# Substitutions in a minibinder against a Roadblock/LAMTOR2 domain-containing protein

The target was a Roadblock/LAMTOR2 domain-containing protein from unclassified Chloroflexota.

Target sequence: MKEVQRIIRELGASEGFSTVVLTDASGLPMATSEDFEAAQALAAIVAEVLRVAQRAGERLDMTDLTEIMLLSQDAQRGVLYRQFQAGERHLVLAMVIQPNHAYWQATSQIIQQIQQLLWK

Starting binder sequence: MSEELEKELEEIRKRFLKAKSELLKAIRKYAENPTEETRKEVAEAAKKFSKVFREAAELYEKIFDQ

Folding the sequences together gives this model.
């Protein structure tokens, strides 16, 4: 977990990211970036975001949706929720991002690192 | 993870969900009837939620700081 906290804080300090929190499916925080108030806001709606994704997937006859992006009106800021499994844990990485920045590869790499650390 | 830490995590999850539910309820009440009273209720619920949020994060630090 010390390593997981370091990974989350480093991602939050990376260009194109600002607030990052790792939660379980209910939004219970496991690690956060330095911006605690913004992390609280992201975590507060995790369960609702996941519920919307599940209902949308059912309506569209799709498998589980893993990524939900909320964009500001001017598209200068985005809020990204990515759900994943780490062993038996259903986890969510929630973050504030710049949508025009290359975020996919960085977040996927972080998720893989978390999965490796928590697999046991 | 020890049985004691698992119990602590389960307890804090219950408190977190309750505090979150109360915050969302207060926000809805304010949205339906925006007064100084309902605004203060949101602020109070947000304060309680913030406390449980911090406690949860600290508990996870203990769990994995072995």
């Amino acid at each position: 977990m010390k390593e997981v906290q370091r990974i989350i804080r480093e991602l939050g300090a990376s260009e194109g990211f600002s607030t990052v929190v790792l939660t379980d499916a209910s939004g219970l925080p496991m690690a956060t970036s330095e911006d605690f108030e913004a992390a609280q806001a992201l975590a507060a709606i995790v369960a609702e975001v996941l519920r919307v994704a599940q209902r949308a997937g059912e309506r569209l006859d799709m498998t589980d949706l893993t990524e939900i992006m909320l964009l500001s009106q001017d598209a200068q800021r985005g809020v990204l929720y990515r759900q994943f499994q780490a062993g038996e844990r259903h986890l969510v990485l929630a973050m504030v991002i710049q949508p025009n920045h290359a975020y996919w590869q960085a977040t996927s790499q972080i998720i893989q690192q978390i999965q490796q650390l928590l697999w046991k | 993870m020890s049985e004691e830490l698992e119990k602590e995590l389960e307890e804090i999850r219950k408190r977190f969900l309750k505090a979150k539910s109360e915050l969302l309820k207060a926000i809805r009440k304010y949205a339906e009837n925006p007064t100084e009273e309902t605004r203060k209720e949101v602020a109070e619920a947000a304060k309680k939620f913030s406390k449980v949020f911090r406690e949860a994060a600290e508990l996870y630090e203990k769990i994995f700081d072995q």

All structures and changes in binding described here were computed rather than measured.

## Arg54Tyr and Phe64Arg

The first mutant carried Arg54Tyr and Phe64Arg in the binder's second helix, where Arg54 had rested against target Phe36 and Phe64 against target Met1. Predicted binding fell below that of the starting sequence, which remained the working design. The mutant could not be placed reliably on the target. Putting a charge beside a nonpolar methionine may have been costly, but the two substitutions were not separated.

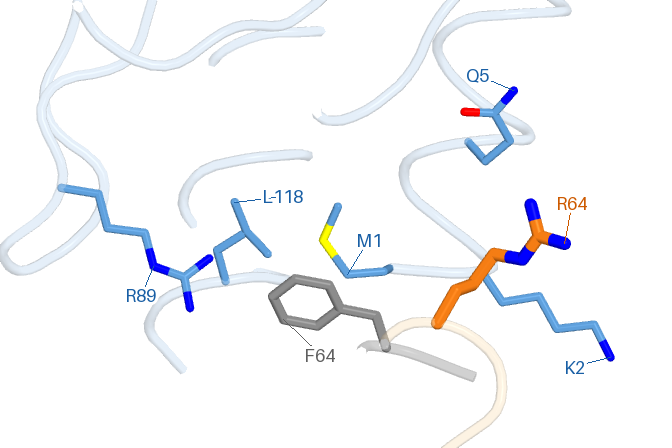
Binder Phe64Arg near target Met1, Arg89 and Leu118, with the old side chain gray, the new one orange and target residues blue. Throughout, dashed lines are the polar contacts of just the one model drawn; the text goes by what most predictions agree on, which may be fewer bonds.

## Ile12Phe and Phe49Tyr

Binder Ile12, in the first helix, grazed target Leu28, while Phe49, in the second, lay against target Gln40 and Ala44. Together, Ile12Phe and Phe49Tyr left predicted affinity about the same and were not kept. Phe12 packed against Leu28, and Tyr49 hydrogen-bonded to the Gln40 backbone but left Ala44. Gains and losses may have cancelled.

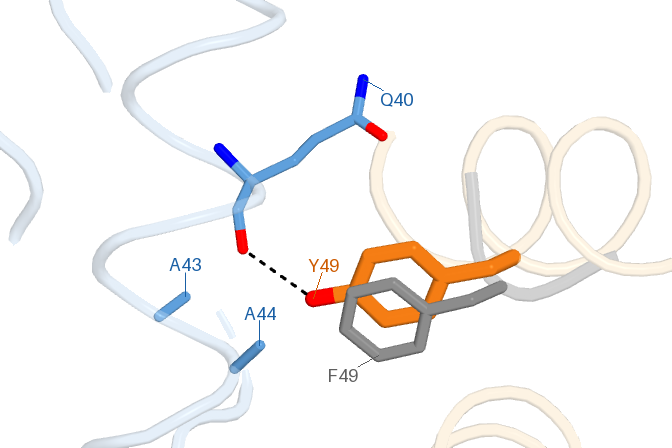
Binder Phe49Tyr beside target Gln40, Ala43 and Ala44.

## Leu24Phe

Binder Leu24, in the first helix, only brushed target Glu48. The predicted consequence of Leu24Phe was stronger binding, and this mutant became the working design. The ring packed against target Ala44, and binder Lys20 moved its hydrogen bond from the backbone of target Ser26 to that of Ala44. The larger, flat side chain probably covered nonpolar surface that leucine reached poorly.

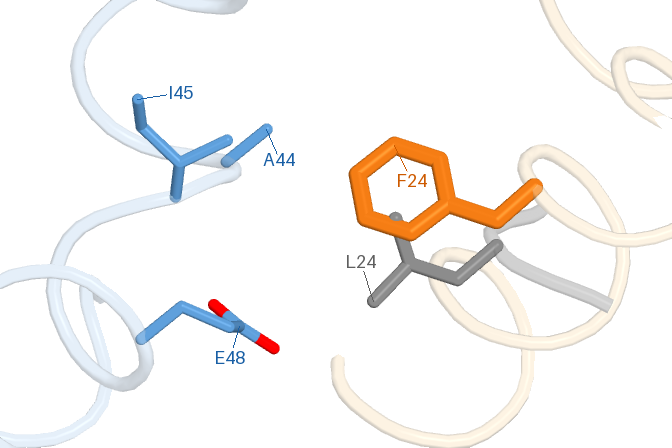
Binder Leu24Phe beside target Ala44, Ile45 and Glu48.

## Tyr60Lys

Binder Tyr60, in the second helix, hydrogen-bonded to target Asp24 and lay across Leu28, Pro29 and Met30. For Tyr60Lys, computed binding showed a loss relative to the working design, so tyrosine stayed. No dependable arrangement of the complex emerged. Although lysine can pair with aspartate, its flexible chain presumably could not replace the ring on this nonpolar patch.

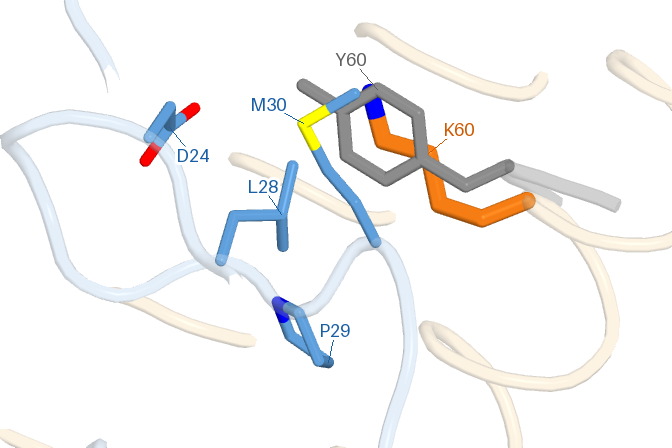
Binder Tyr60Lys beside target Asp24, Leu28, Pro29 and Met30.

## Ala57Gly

Binder Ala57, in the second helix, sat against target Pro29. When Ala57Gly was introduced, predicted binding improved, and the substitution was carried forward. Glycine scarcely reached Pro29, binder Tyr60 gained packing against target Asp24, and binder Arg54 left target Phe36. Glycine usually destabilizes a helix, but removing the methyl group may have let neighboring side chains settle differently.

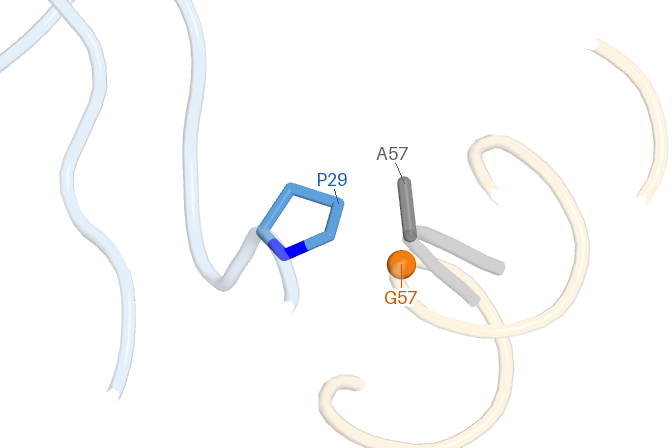
Binder Ala57Gly beside target Pro29.

## Phe24Tyr and Asp65Ser

Binder Phe24 covered target Ala44, and Asp65, near the end of the second helix, lightly touched target Met1. With Phe24Tyr and Asp65Ser, the mutant was expected to bind more poorly than the working design and was set aside. Tyr24 only skimmed target Ala44, Ile45 and Glu48, and Ser65 had no consistent partner. The tyrosine hydroxyl may have disturbed the ring's nonpolar fit, although Asp65Ser could have contributed.

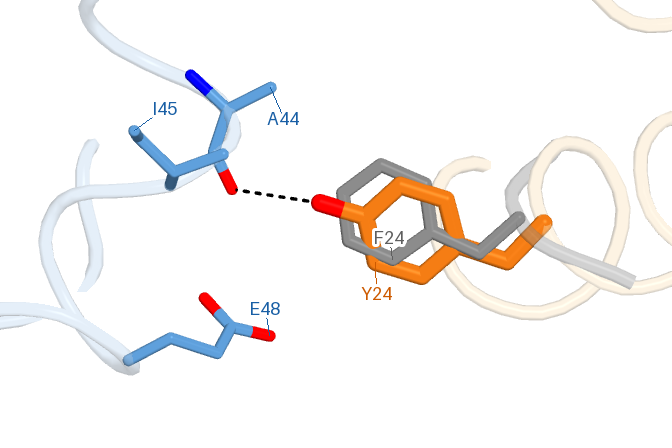
Binder Phe24Tyr beside target Ala44, Ile45 and Glu48.

## Tyr60Ile

Binder Tyr60 now packed against target Asp24 and Met30 and retained its hydrogen bond to Asp24. Tyr60Ile was a step back in predicted binding and was not adopted. Isoleucine contacted target Leu28 and Met30 but offered no hydroxyl to Asp24. Taken with the lysine mutant, this suggested that the site favored nonpolar packing and a hydrogen bond together.

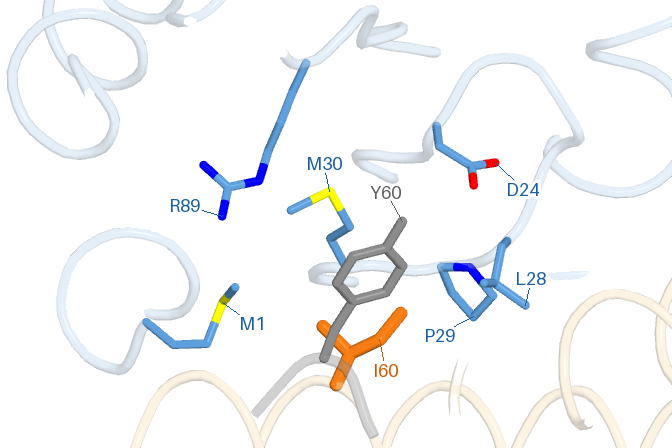
Binder Tyr60Ile near target Asp24, Leu28, Pro29 and Met30.

## Phe16Trp

Binder Phe16, in the first helix, lay over Gly27 and Leu28 in a target loop. Phe16Trp did not appreciably alter predicted affinity, and phenylalanine stayed. Tryptophan kept those contacts, hydrogen-bonded to the backbone of target Ser26 and reached target Ala43 and Ala44. Binder Phe24, however, lost its packing against Ala44, so one ring may have gained at the other's expense.

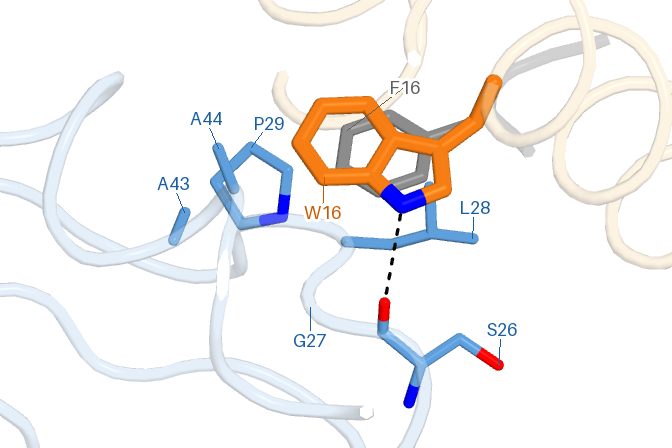
Binder Phe16Trp near target Ser26, Gly27, Leu28, Ala43 and Ala44.

## Ser50Arg and Glu61Arg

In the binder's second helix, Ser50 hydrogen-bonded to target Gln40, and Glu61 grazed target Met1 and Gln5. The modelled consequence of Ser50Arg with Glu61Arg was roughly preserved binding, and neither was kept. Arg50 packed against Gln40 without the hydrogen bond, while Arg61 remained peripheral. Arginine's long chain may have compensated for the missing bond.

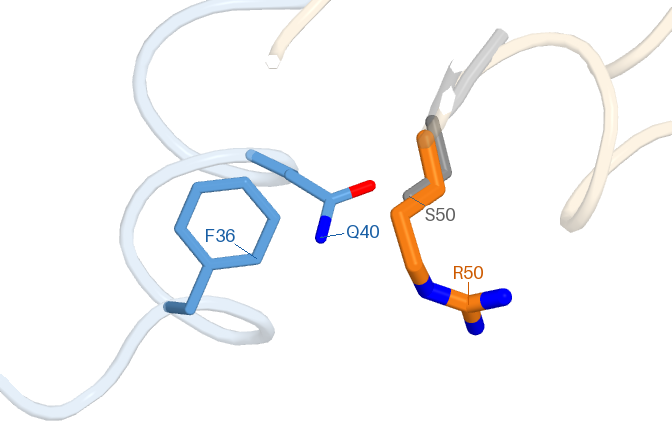
Binder Ser50Arg beside target Phe36 and Gln40.

## Phe24Leu

Phe24Leu restored the binder's original residue in place of the ring that covered target Ala44. The result was a predicted loss of binding relative to the working design, which retained Phe24. Leucine made no persistent contact with the target. This reversal supported the earlier inference that the ring's reach mattered.

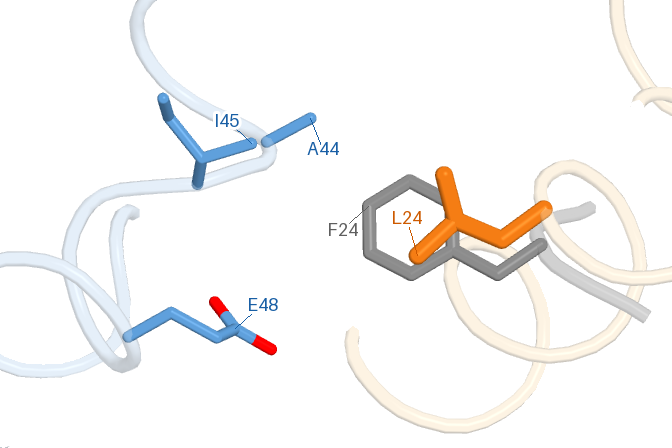
Binder Phe24Leu beside target Ala44, Ile45 and Glu48.

## Ser50Asn

Ser50Asn replaced the binder hydroxyl that bonded to target Gln40 with a larger amide. With this substitution, predicted binding weakened, so serine stayed. Asparagine touched Gln40 but formed no hydrogen bond, a reminder that polar partners also need suitable geometry. It may have lacked the compensation that arginine offered, though arginine had been examined only alongside Glu61Arg.

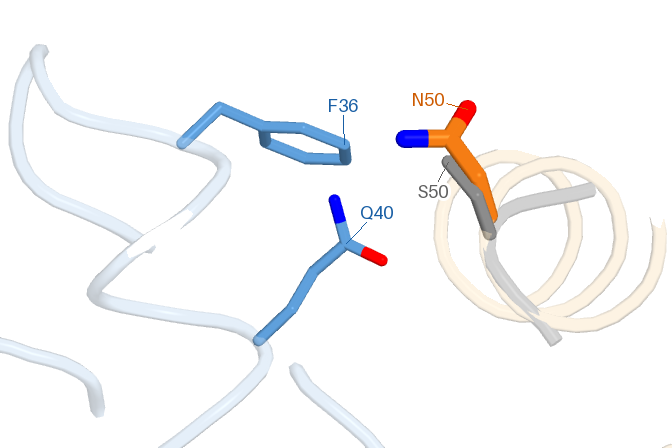
Binder Ser50Asn beside target Phe36 and Gln40.

## Ile12Ser and Phe16Val

Binder Ile12 brushed target Leu28, and Phe16, one helical turn away, covered target Gly27 and Leu28. The mutant carrying Ile12Ser and Phe16Val was expected to be a far poorer binder than the working design and was discarded. Its position on the target was uncertain. Shrinking both side chains probably removed much of the nonpolar cover for the loop, although their separate shares were unknown.

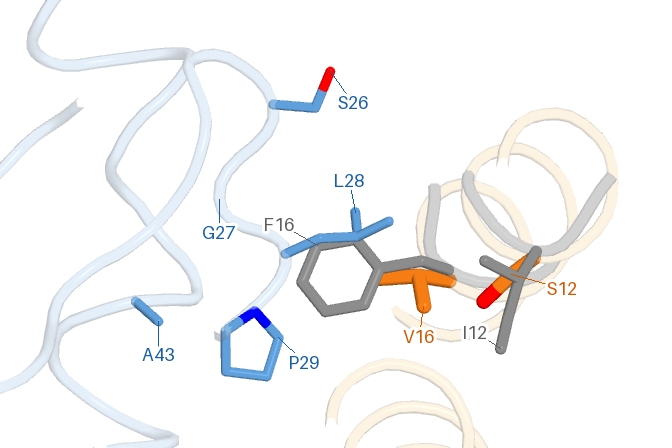
Binder Phe16Val and Ile12Ser near target Gly27, Leu28 and Pro29.

## Leu59Val

Binder Leu59, in the second helix, had no regular contact with the target. Leu59Val was a predicted improvement on the working design and was incorporated. Valine likewise stayed clear of the target. Binder Arg54 regained its packing against target Phe36, but that contact had also returned in mutants that did not improve, so the contacts did not explain the gain.

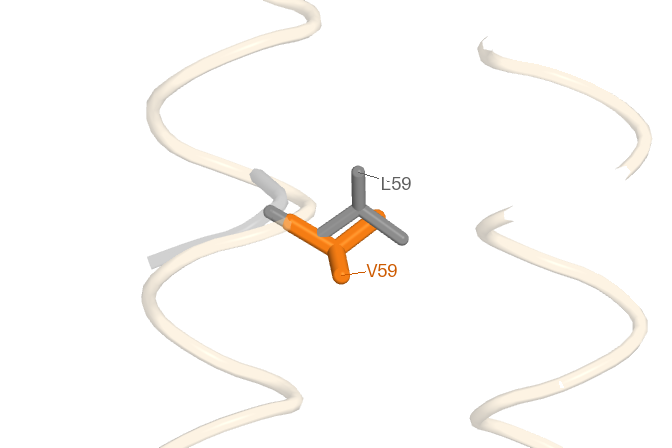
Binder Leu59Val, with no target residue close enough to be drawn.

## Phe16Trp and Glu61Ala

Binder Phe16 still covered target Gly27 and Leu28, while binder Glu61 now hydrogen-bonded to target Gln5. Combining Phe16Trp with Glu61Ala decreased predicted affinity, and the pair was dropped. Tryptophan bonded to the backbone of target Ser26 and packed against Gly27, Leu28, Pro29 and Ala43, whereas alanine merely grazed target Met1. Losing the Gln5 bond may have mattered, but the larger ring could also have been responsible.

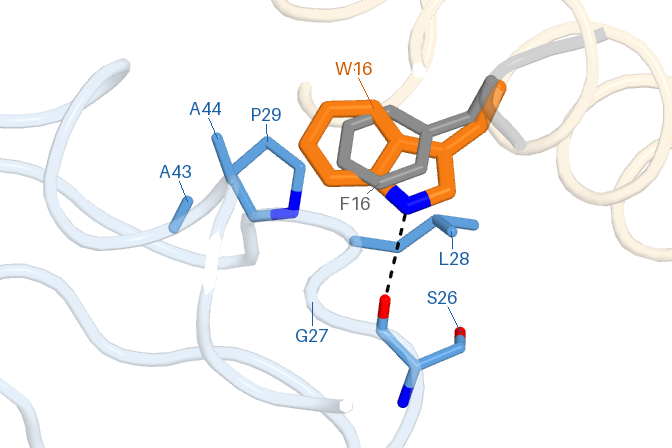
Binder Phe16Trp near target Ser26, Gly27, Leu28, Pro29 and Ala43.

## Phe16Met

Phe16Met exchanged the binder ring over target Gly27 and Leu28 for a flexible nonpolar chain. The computed consequence was weaker binding, and the working design was unchanged. Methionine kept Leu28 but lost Gly27. Because glycine has no side chain, it leaves backbone exposed, which a flat ring probably covered better.

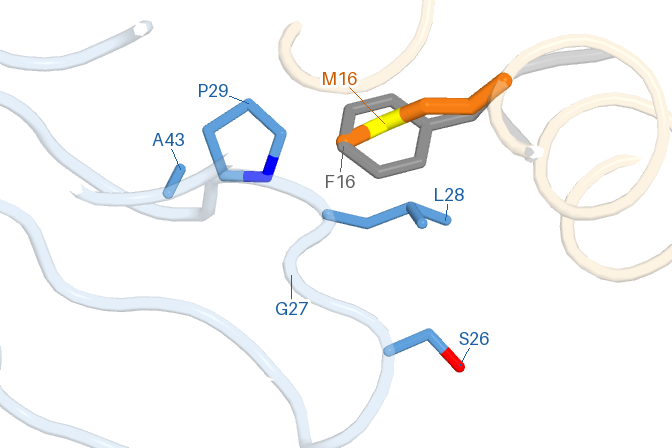
Binder Phe16Met near target Gly27, Leu28 and Pro29.

## Lys29Arg and Phe64Leu

Binder Lys29, in the first helix, had no lasting target contact, while binder Phe64 by now touched target Met1, Met30, Arg89 and Leu118. For Lys29Arg with Phe64Leu, predicted binding showed a gain over the working design, and both were kept. Arg29 remained off the interface, and Leu64 packed against just the methionines. Leucine may have fitted them more comfortably, but neither substitution could be credited alone.

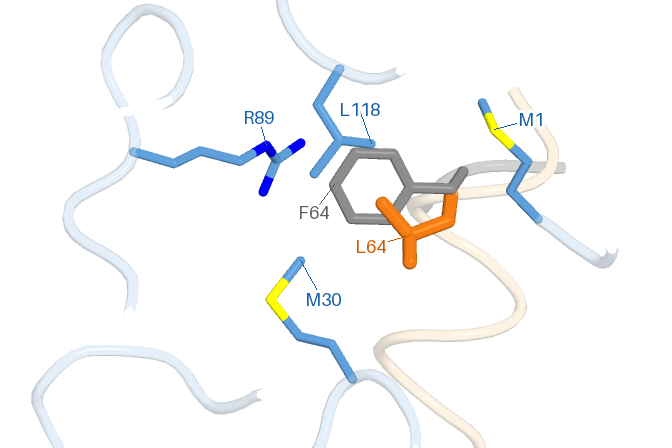
Binder Phe64Leu near target Met1, Met30, Arg89 and Leu118.

## Phe16Trp in the Arg29 and Leu64 background

Phe16Trp was made alone in the updated working design, where binder Phe16 lay over target Gly27 and Leu28. Once it was introduced, predicted binding weakened, and phenylalanine was retained. Tryptophan kept the loop contacts, bonded to the backbone of target Ser26 and reached Ala43 and Ala44, while binder Phe49 gained packing against target Gln40. These added contacts did not account for the loss.

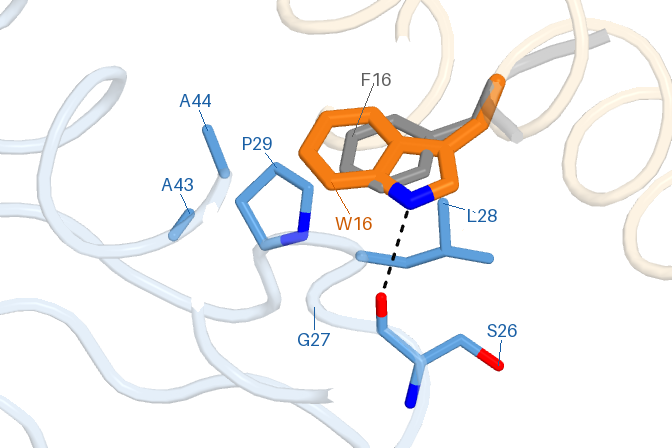
Binder Phe16Trp near target Ser26, Gly27, Leu28, Ala43 and Ala44.

## The resulting design

The best design combined Leu24Phe, Lys29Arg, Ala57Gly, Leu59Val and Phe64Leu. It was predicted to bind far better than the starting sequence, and its interface was modelled with confidence.

Final binder sequence: MSEELEKELEEIRKRFLKAKSELFKAIRRYAENPTEETRKEVAEAAKKFSKVFREAGEVYEKILDQ

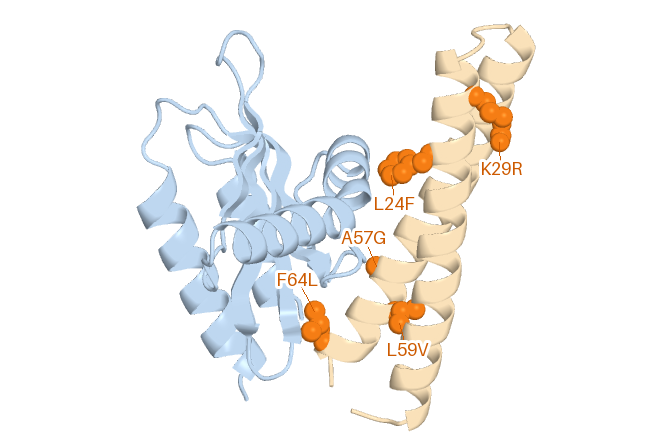
The final complex, with the target pale blue, the binder pale orange and side chains that differ from the start as orange spheres.

## What the predictions favored

The predictions favored aromatic cover for the target segment from Asp24 to Met30 and for the helix around target Ala44. In the binder, this meant phenylalanine at position 16 over Gly27 and Leu28, phenylalanine at 24 against Ala44 and Ile45, and tyrosine at 60 to combine packing with a hydrogen bond to Asp24. Binder Phe49 also covered Ala44, while Phe53, which was never varied, spanned target Pro29, Thr32, Phe36, Gln40 and Ala43.

Polar contacts accompanied this core. Binder Ser50 hydrogen-bonded to target Gln40, and binder Arg13 and Lys20, also never varied, formed salt bridges with target Asp24 and Glu48, respectively. Smaller residues were favored along the binder's second helix: glycine at 57, valine at 59 and, together with Arg29 in the first helix, leucine at 64.

The predictions disfavored removing the rings at binder positions 16, 24 and 60, and placing asparagine at 50. Tyrosine at 24 or 54 and arginine at 64 were suspect, though each appeared only in a double mutant. Tryptophan at 16 added contacts every time yet never improved predicted binding, which suggested that fit mattered more to this target than added bulk.